Q: The target is a lipoprotein from Enterobacterales, with this sequence: MNHYLRAFVISFFLTGCGNHLVFEPNKLPDGYIDQEYYVPITISGGTGPVVDLSYEIHPSNSGLKLVFSEKKYYTKYVYNNFTIEGKPQLQGIVTINIRGGVVASAGQYFEKQYEINIQK

The starting binder is this nanobody: ELQLVESGGGLVQAGGSLTVSCAASGFTFSNLPMGWSRQAPGKERELVAAISILGSTDYADTVKGRFTISRDNAKNTLYLQMNSLKPEDTAMYYCAKRILDDGGLSYYWGQGTQVTVSG

Folding the sequences together gives this model.
Amino acid sequence: MNHYLRAFVISFFLTGCGNHLVFEPNKLPDGYIDQEYYVPITISGGTGPVVDLSYEIHPSNSGLKLVFSEKKYYTKYVYNNFTIEGKPQLQGIVTINIRGGVVASAGQYFEKQYEINIQK
Amino acid sequence: ELQLVESGGGLVQAGGSLTVSCAASGFTFSNLPMGWSRQAPGKERELVAAISILGSTDYADTVKGRFTISRDNAKNTLYLQMNSLKPEDTAMYYCAKRILDDGGLSYYWGQGTQVTVSG
């Protein structure tokens, strides 16, 4: 049957390295049914580029998506810049959960939740 | 419901090649990093390949240069091309969906497909 394996995250704390990831904007503006929505997002403040990212949008049929640049750092795509865009299809709250990690000897990960209020 | 269904395993001669695949459903495949893990008898499970949402790849040293992970987001399918197979590659191979939650990083995987390398 299906199994869950909790991968052990080995975290290394670099001396003098207390980076804090900043999402700009911190909060998202309201959207409107059938009107174009377009918000650029920047992740900064990490010990290196964001090279691991996953996300979920709820509801999944919101009409919104994330669009990433194809910028690379060495052999890996970099997720520090993307847009949230589309035409919202459902009134109410859309949630976007973003999880990922940066390049660092410490192996750190992050989680960010956004909410968008979609009006008529 | 979430399902990962591996296929394509089998018996292959040393030095041969094999492609295993994983059909995914019940989640938005394109939004998540995916991977392949394996477990040989008497050994710990190891992640052998991983692929990001835009296609960046990582490999365990033991398979680097021989294995290639790829994804087809239109078909919700993950692939592992295995070349230059060795008897030590014999294992159950599992498609792995990465989960990151309050408890940290974990994986959900399917039932697996057996790869047996003889010779």

A: None of the binders discussed here has been made or assayed, so all structures and effects on binding are predictions.

Q: Numbering straight along each chain, the first step is S to N at position 56 of the binder. What happens?

A: S56, in CDR2, rests against target K76 and hydrogen-bonds to the backbone of target Y77. Computed binding goes down, so the starting design remains the running best. The variant cannot be placed reliably on the target. Asparagine may be too long to make serine's close backbone bond.

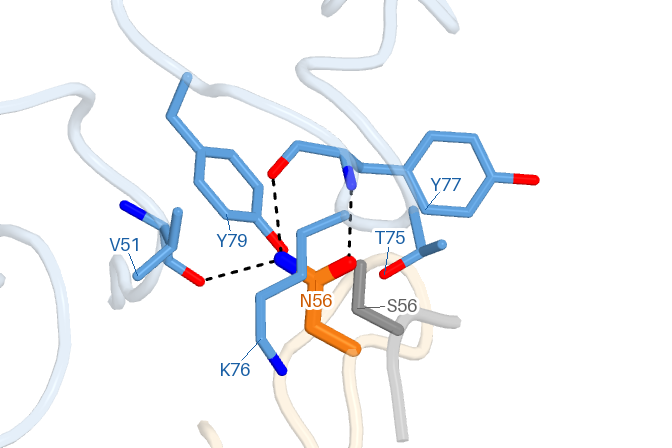
S to N at position 56, with the old side chain gray, the new one orange, and target residues including K76, Y77 and Y79 blue. Each close-up shows one of several predicted models, with close polar atoms joined by dashes; the text goes by what most predictions agree on, which may be fewer bonds.

Q: What about L to M at position 54?

A: Binder L54 lies against target F68, Y77 and Y79, with a backbone hydrogen bond to Y79. The edit is predicted to be tolerated, but brings no gain and is not kept. Methionine preserves those contacts and also reaches target E70. A flexible hydrophobic chain seems able to stand in for leucine on this aromatic patch.

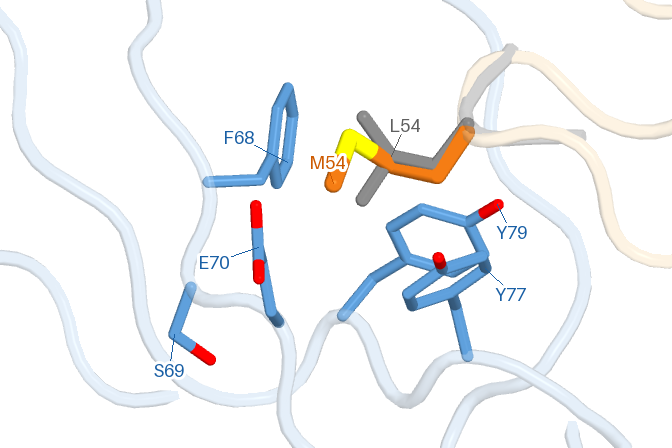
L to M at position 54, with target F68, E70, Y77 and Y79.

Q: And I to F at position 53, together with D to Q at position 101?

A: Binder I53 nestles among target L53, Y55, F68 and Y79, while D101, in CDR3, has no lasting contact. The pair comes out behind in the prediction and is dropped. No dependable binding arrangement emerges. The ring may crowd isoleucine's site, though either edit could be responsible.

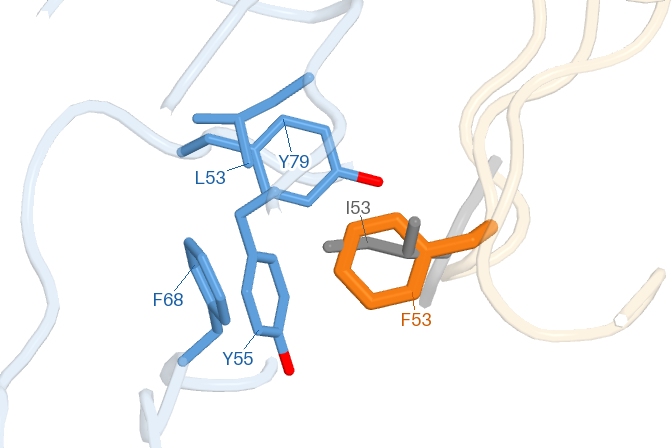
I to F at position 53, with target L53, Y55, F68 and Y79.

Q: How does I to V at position 53 fare?

A: This shortens the side chain facing target L53, Y55, F68 and Y79. The variant is predicted to bind more weakly, so isoleucine stays. Valine's contacts are uncertain, but with one carbon fewer it probably underfills this hydrophobic site.

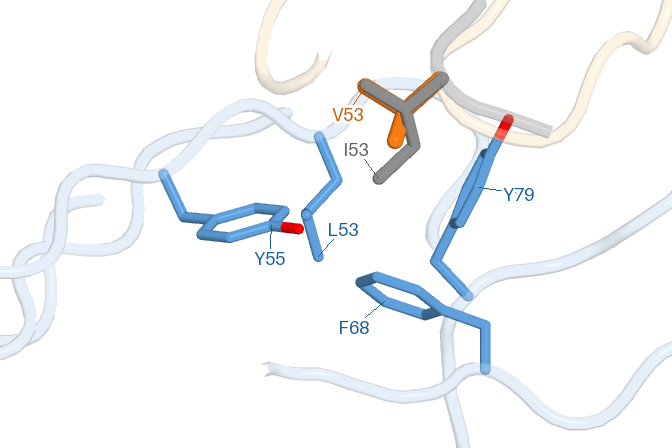
I to V at position 53, with target L53, Y55, F68 and Y79.

Q: Next come L to Y at position 54 and G to Y at position 55. What do they do?

A: Binder L54 covers target F68, Y77 and Y79, and binder G55 just grazes Y77. Together the edits are predicted to be damaging, and neither is kept. The complex is poorly defined. Adjacent tyrosines could be too bulky, or the loop may need glycine's backbone freedom.

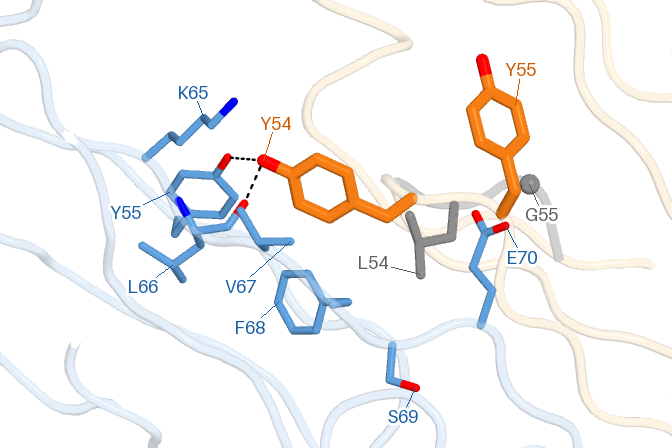
L to Y at position 54 and G to Y at position 55, with target Y55 and the stretch from K65 to E70.

Q: What about I to S at position 53 with L to F at position 54?

A: The original pair jointly contacts target L53, Y55, F68, Y77 and Y79. Computed binding goes down, leaving the running best unchanged. The new contacts cannot be trusted. Serine gives up hydrophobic surface while phenylalanine adds rigid bulk, and either might spoil the fit.

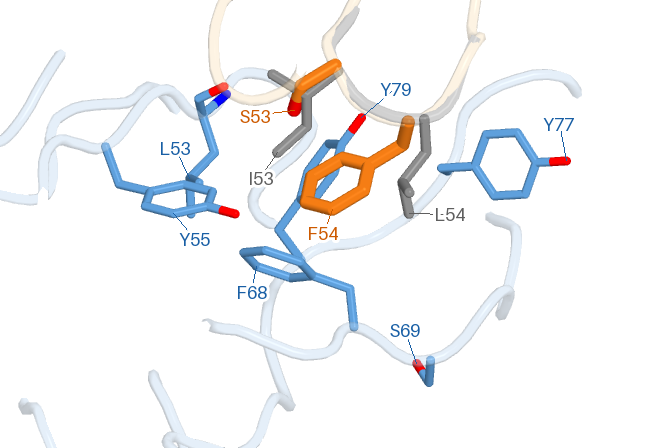
I to S at position 53 and L to F at position 54, laid onto the earlier design's pose, with target L53, Y55, F68, Y77 and Y79.

Q: In CDR3, what follows from L to F at position 105?

A: Binder L105 has no consistent partner on the target at this stage. Predicted binding stays about level, and leucine is retained. The phenylalanine does settle against target Y109, but that contact apparently adds little.

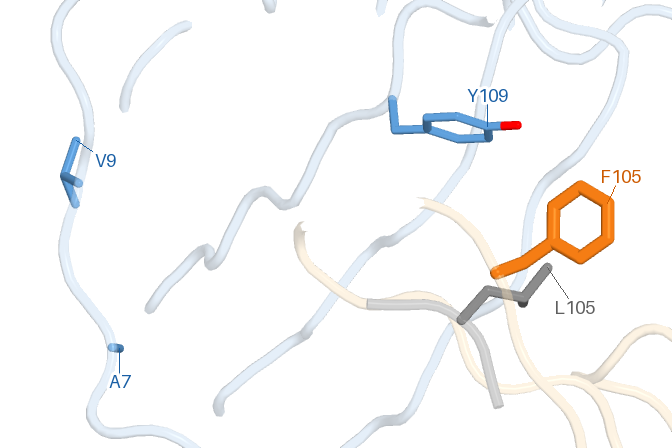
L to F at position 105, with target A7, V9 and Y109.

Q: And I to Y at position 53?

A: The isoleucine again starts among target L53, Y55, F68 and Y79. Tyrosine comes out behind in the prediction and is set aside. It yields no trustworthy placement, perhaps because a long ring with a polar tip fits poorly where a compact, branched chain sat.

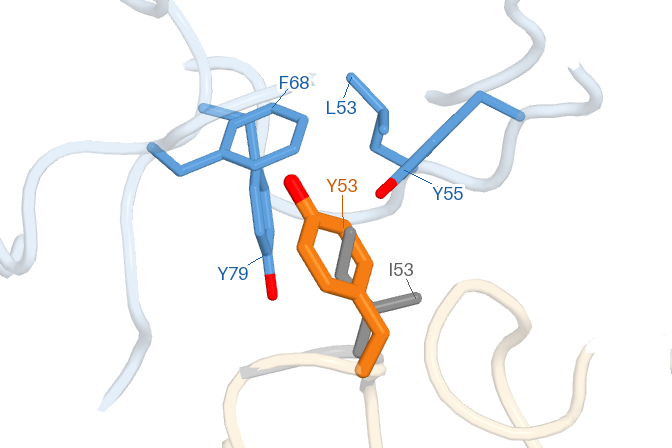
I to Y at position 53, laid onto the earlier design's pose, with target L53, Y55, F68 and Y79.

Q: What does R to H at position 98 do?

A: Binder R98 forms a salt bridge with target D52. The histidine variant is predicted to bind more weakly, so arginine stays. How it would sit is unclear, but histidine is shorter and mostly uncharged at neutral pH, so it probably cannot maintain the bridge.

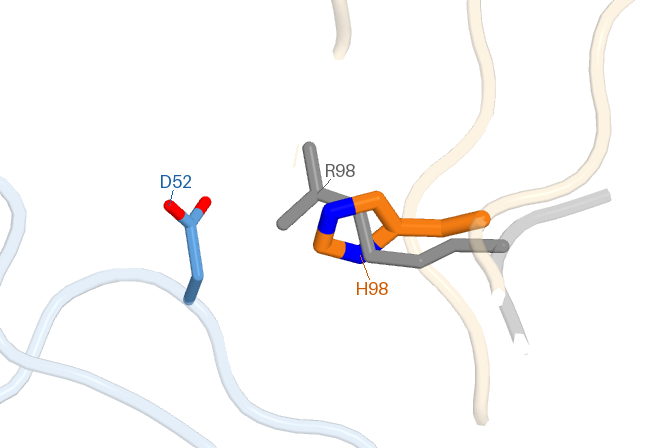
R to H at position 98, with target D52.

Q: How about D to R at position 102?

A: Binder D102 holds its negative charge close to that of target E111. Computed binding goes up, and this variant becomes the running best. The arginine only brushes E111, and binder P33 loses its contact with target L53. With no salt bridge in evidence, the likely benefit is relief of the repulsion between acids.

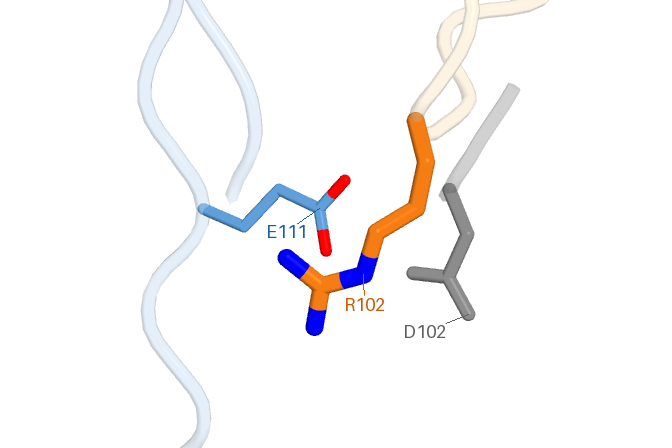
D to R at position 102, with target E111.

Q: With R102 in place, what does L to Y at position 54 do alone?

A: The leucine still lies against target F68, Y77 and Y79. The edit is predicted to be severely damaging and is discarded. No reliable complex results. Since binder G55 is untouched here, tyrosine at 54 is enough to cause a loss, plausibly by crowding the target's rings.

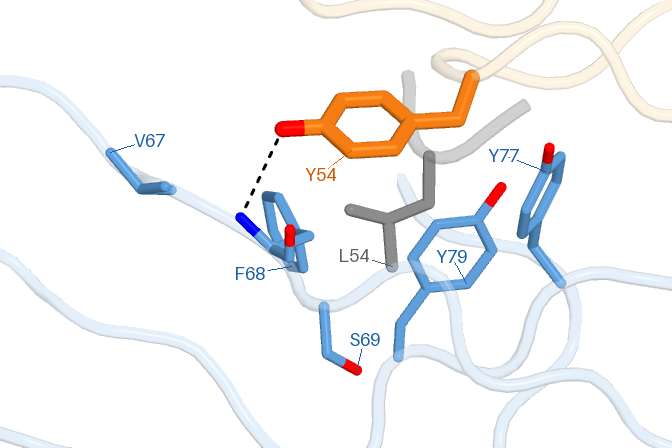
L to Y at position 54, with target F68, S69, Y77 and Y79.

Q: And L to W at position 54?

A: This replaces the same leucine on target F68, Y77 and Y79. The variant comes out far behind in the prediction, and leucine stays. Tryptophan's placement is unresolved. Given that methionine is tolerated, the trouble seems to be broad, rigid side chains; an aromatic patch does not necessarily have room for an aromatic partner.

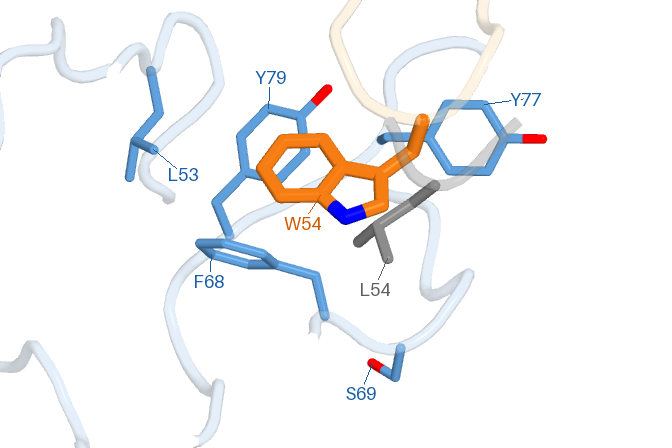
L to W at position 54, with target L53, F68, Y77 and Y79.

Q: What happens with S to M at position 56?

A: Binder S56 hydrogen-bonds to the backbone of target Y77. Computed binding goes down sharply, so the edit is not carried forward. There is no well-defined arrangement to inspect. Methionine lacks the hydroxyl and, like asparagine, is larger than serine, which suggests a need for a small hydrogen-bonding residue.

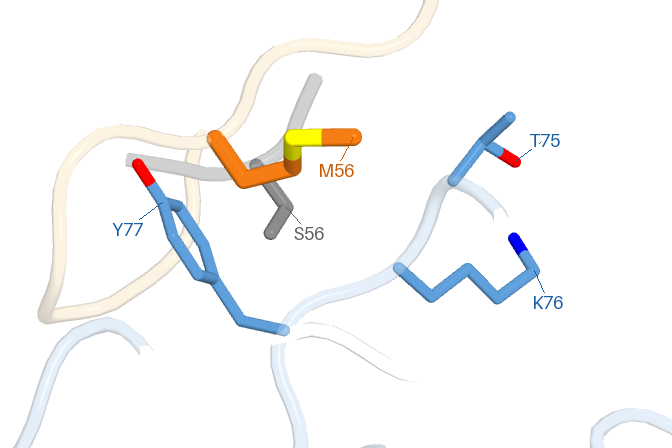
S to M at position 56, with target T75, K76 and Y77.

Q: The next step pairs L to F at position 32 with D to Y at position 101. How does it fare?

A: Binder L32, in CDR1, only skims target S54, and binder D101 has a glancing contact with target E111. The variant is predicted to bind much more tightly and becomes the running best. F32 lies against target S54 and E56, while Y101 and the neighbouring binder R102 both press on E111. The phenylalanine may cover the target strand more fully, and removing another acid near E111 may ease repulsion. The edits arrive together, so neither can take the credit alone.

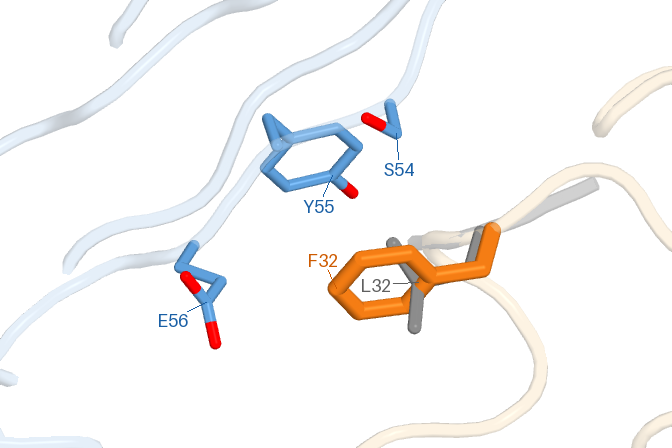
L to F at position 32, with target S54, Y55 and E56.

Q: From there, what about Y to R at position 101 and G to L at position 104?

A: Binder Y101 rests on target E111, and binder G104 lightly touches target Y109. The pair is predicted to be tolerated without a gain, so the running best stands. R101 only grazes E111, and L104 finds no steady partner. Among other shifts, binder P33 moves from target D52 to L53. Tyrosine thus seems replaceable at 101, although the edits could be offsetting each other.

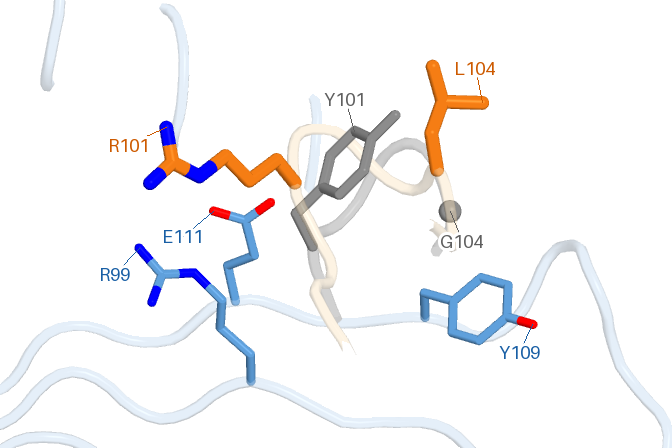
Y to R at position 101 and G to L at position 104, with target R99, Y109 and E111.

Q: And S to M at position 52 with R to W at position 102?

A: Binder S52 touches and hydrogen-bonds to target Y79, while binder R102 lies along target E111 and makes a backbone hydrogen bond to it. This combination comes out behind in the prediction and is dropped. M52 contacts target D52 instead, W102 scarcely reaches E111, and binder L54 gains contact with target F68 but loses its backbone bond to Y79. The lost hydrogen bonds may explain the decline, but it cannot be assigned to one edit.

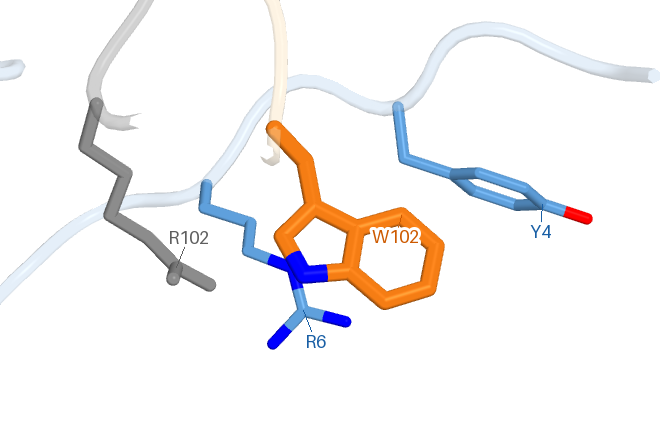
R to W at position 102, with the old binder laid onto the new pose and target Y4 and R6 drawn.

Q: What does I to Y at position 53 do in the present running best?

A: Binder I53 still sits among target L53, Y55, F68 and Y79. Computed binding goes down steeply, and isoleucine is retained. Again the variant has no credible placement, suggesting that the changes in CDR1 and CDR3 do not relax this site's demands on shape.

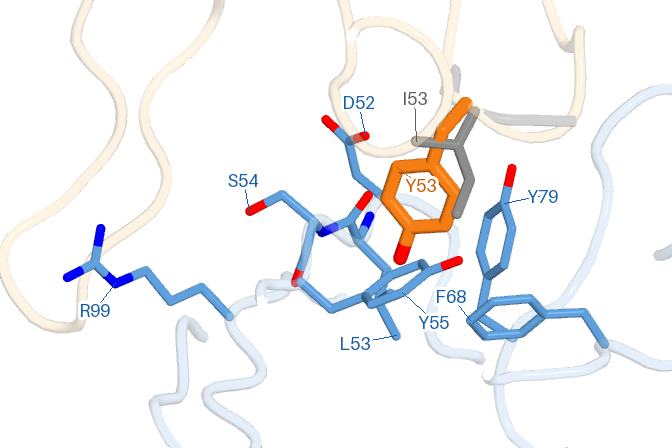
I to Y at position 53, laid onto the earlier design's pose, with target residues including L53, Y55, F68 and Y79.

Q: How about F to I at position 32 with L to V at position 54?

A: Binder F32 covers target S54 and E56, and binder L54 contacts target Y77 and Y79, with its backbone bond to Y79. The variant is predicted to bind far more weakly and is not kept. The binder shifts on the target. I32 only skims target S54, Y55 and E56, while V54 meets target F68, Y77 and Y79 without the backbone bond. The smaller, beta-branched residues may seat the loops less well, though their separate effects are unknown.

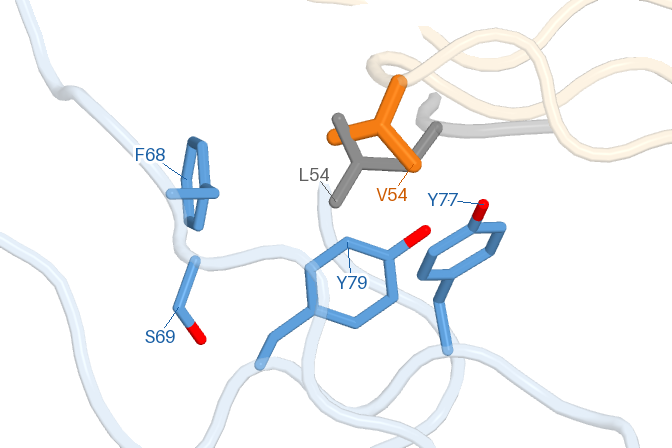
L to V at position 54, with target F68, S69, Y77 and Y79.

Q: What happens with L to S at position 105?

A: In the running best, binder L105 leans on target Y109. The edit is predicted to be advantageous and is carried forward. Serine keeps the contact with Y109. Elsewhere, binder P33 trades target D52 for L53, binder S52 lies less closely against target Y79, and binder I53 loses touch with target L53. These contacts do not explain the gain.

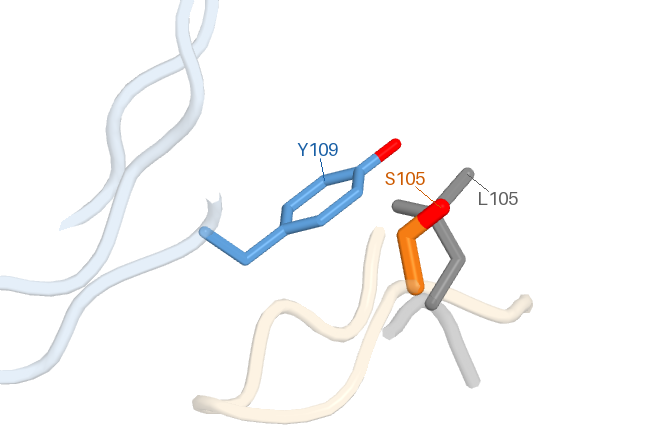
L to S at position 105, with target Y109.

Q: Which design is best overall?

A: It carries L to F at position 32, D to Y at position 101, D to R at position 102 and L to S at position 105. It comes out far ahead of the start in the prediction, with a confidently modelled interface. Its sequence is: ELQLVESGGGLVQAGGSLTVSCAASGFTFSNFPMGWSRQAPGKERELVAAISILGSTDYADTVKGRFTISRDNAKNTLYLQMNSLKPEDTAMYYCAKRILYRGGSSYYWGQGTQVTVSG

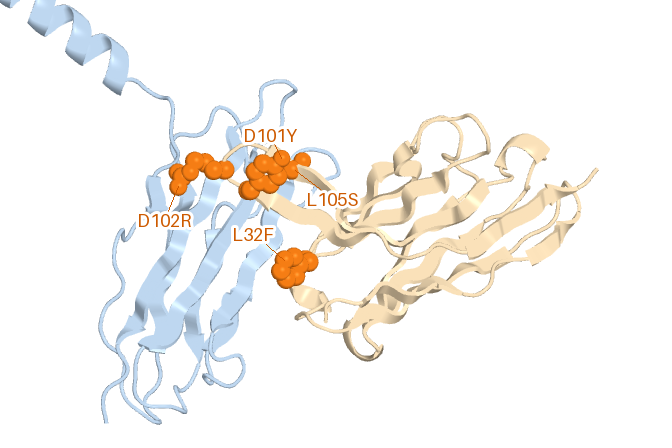
The whole final complex, with the target pale blue, the binder pale orange and the side chains that differ from the start as orange spheres.

Q: What does this target want from a binder?

A: The predictions favor a closely fitted, aliphatic CDR2 against target Y55, F68, Y77 and Y79. That means isoleucine at binder position 53, where even valine falls short, and leucine or methionine at 54. They favor serine at 56 for its bond to the backbone of target Y77, and arginine at 98 for the salt bridge with target D52. Serine at 52, bonded to target Y79, also looks worth keeping, though it is changed only in a pair.

In CDR1, the favored design lays F32 across target S54 and E56, again on evidence from paired edits. Several unedited binder residues also carry the modelled interface: N31 hydrogen-bonds to target Y55, P33 rests on target L53 and S54, D58 forms a salt bridge with target K76, and L100 contacts target D52, L53, R99 and Y109.

In CDR3, the predictions favor arginine over aspartate at 102, possibly a non-acidic residue at 101, and serine over leucine at 105. They argue against negative charge beside target E111, aromatic rings at binder positions 53 and 54, and longer side chains at 56.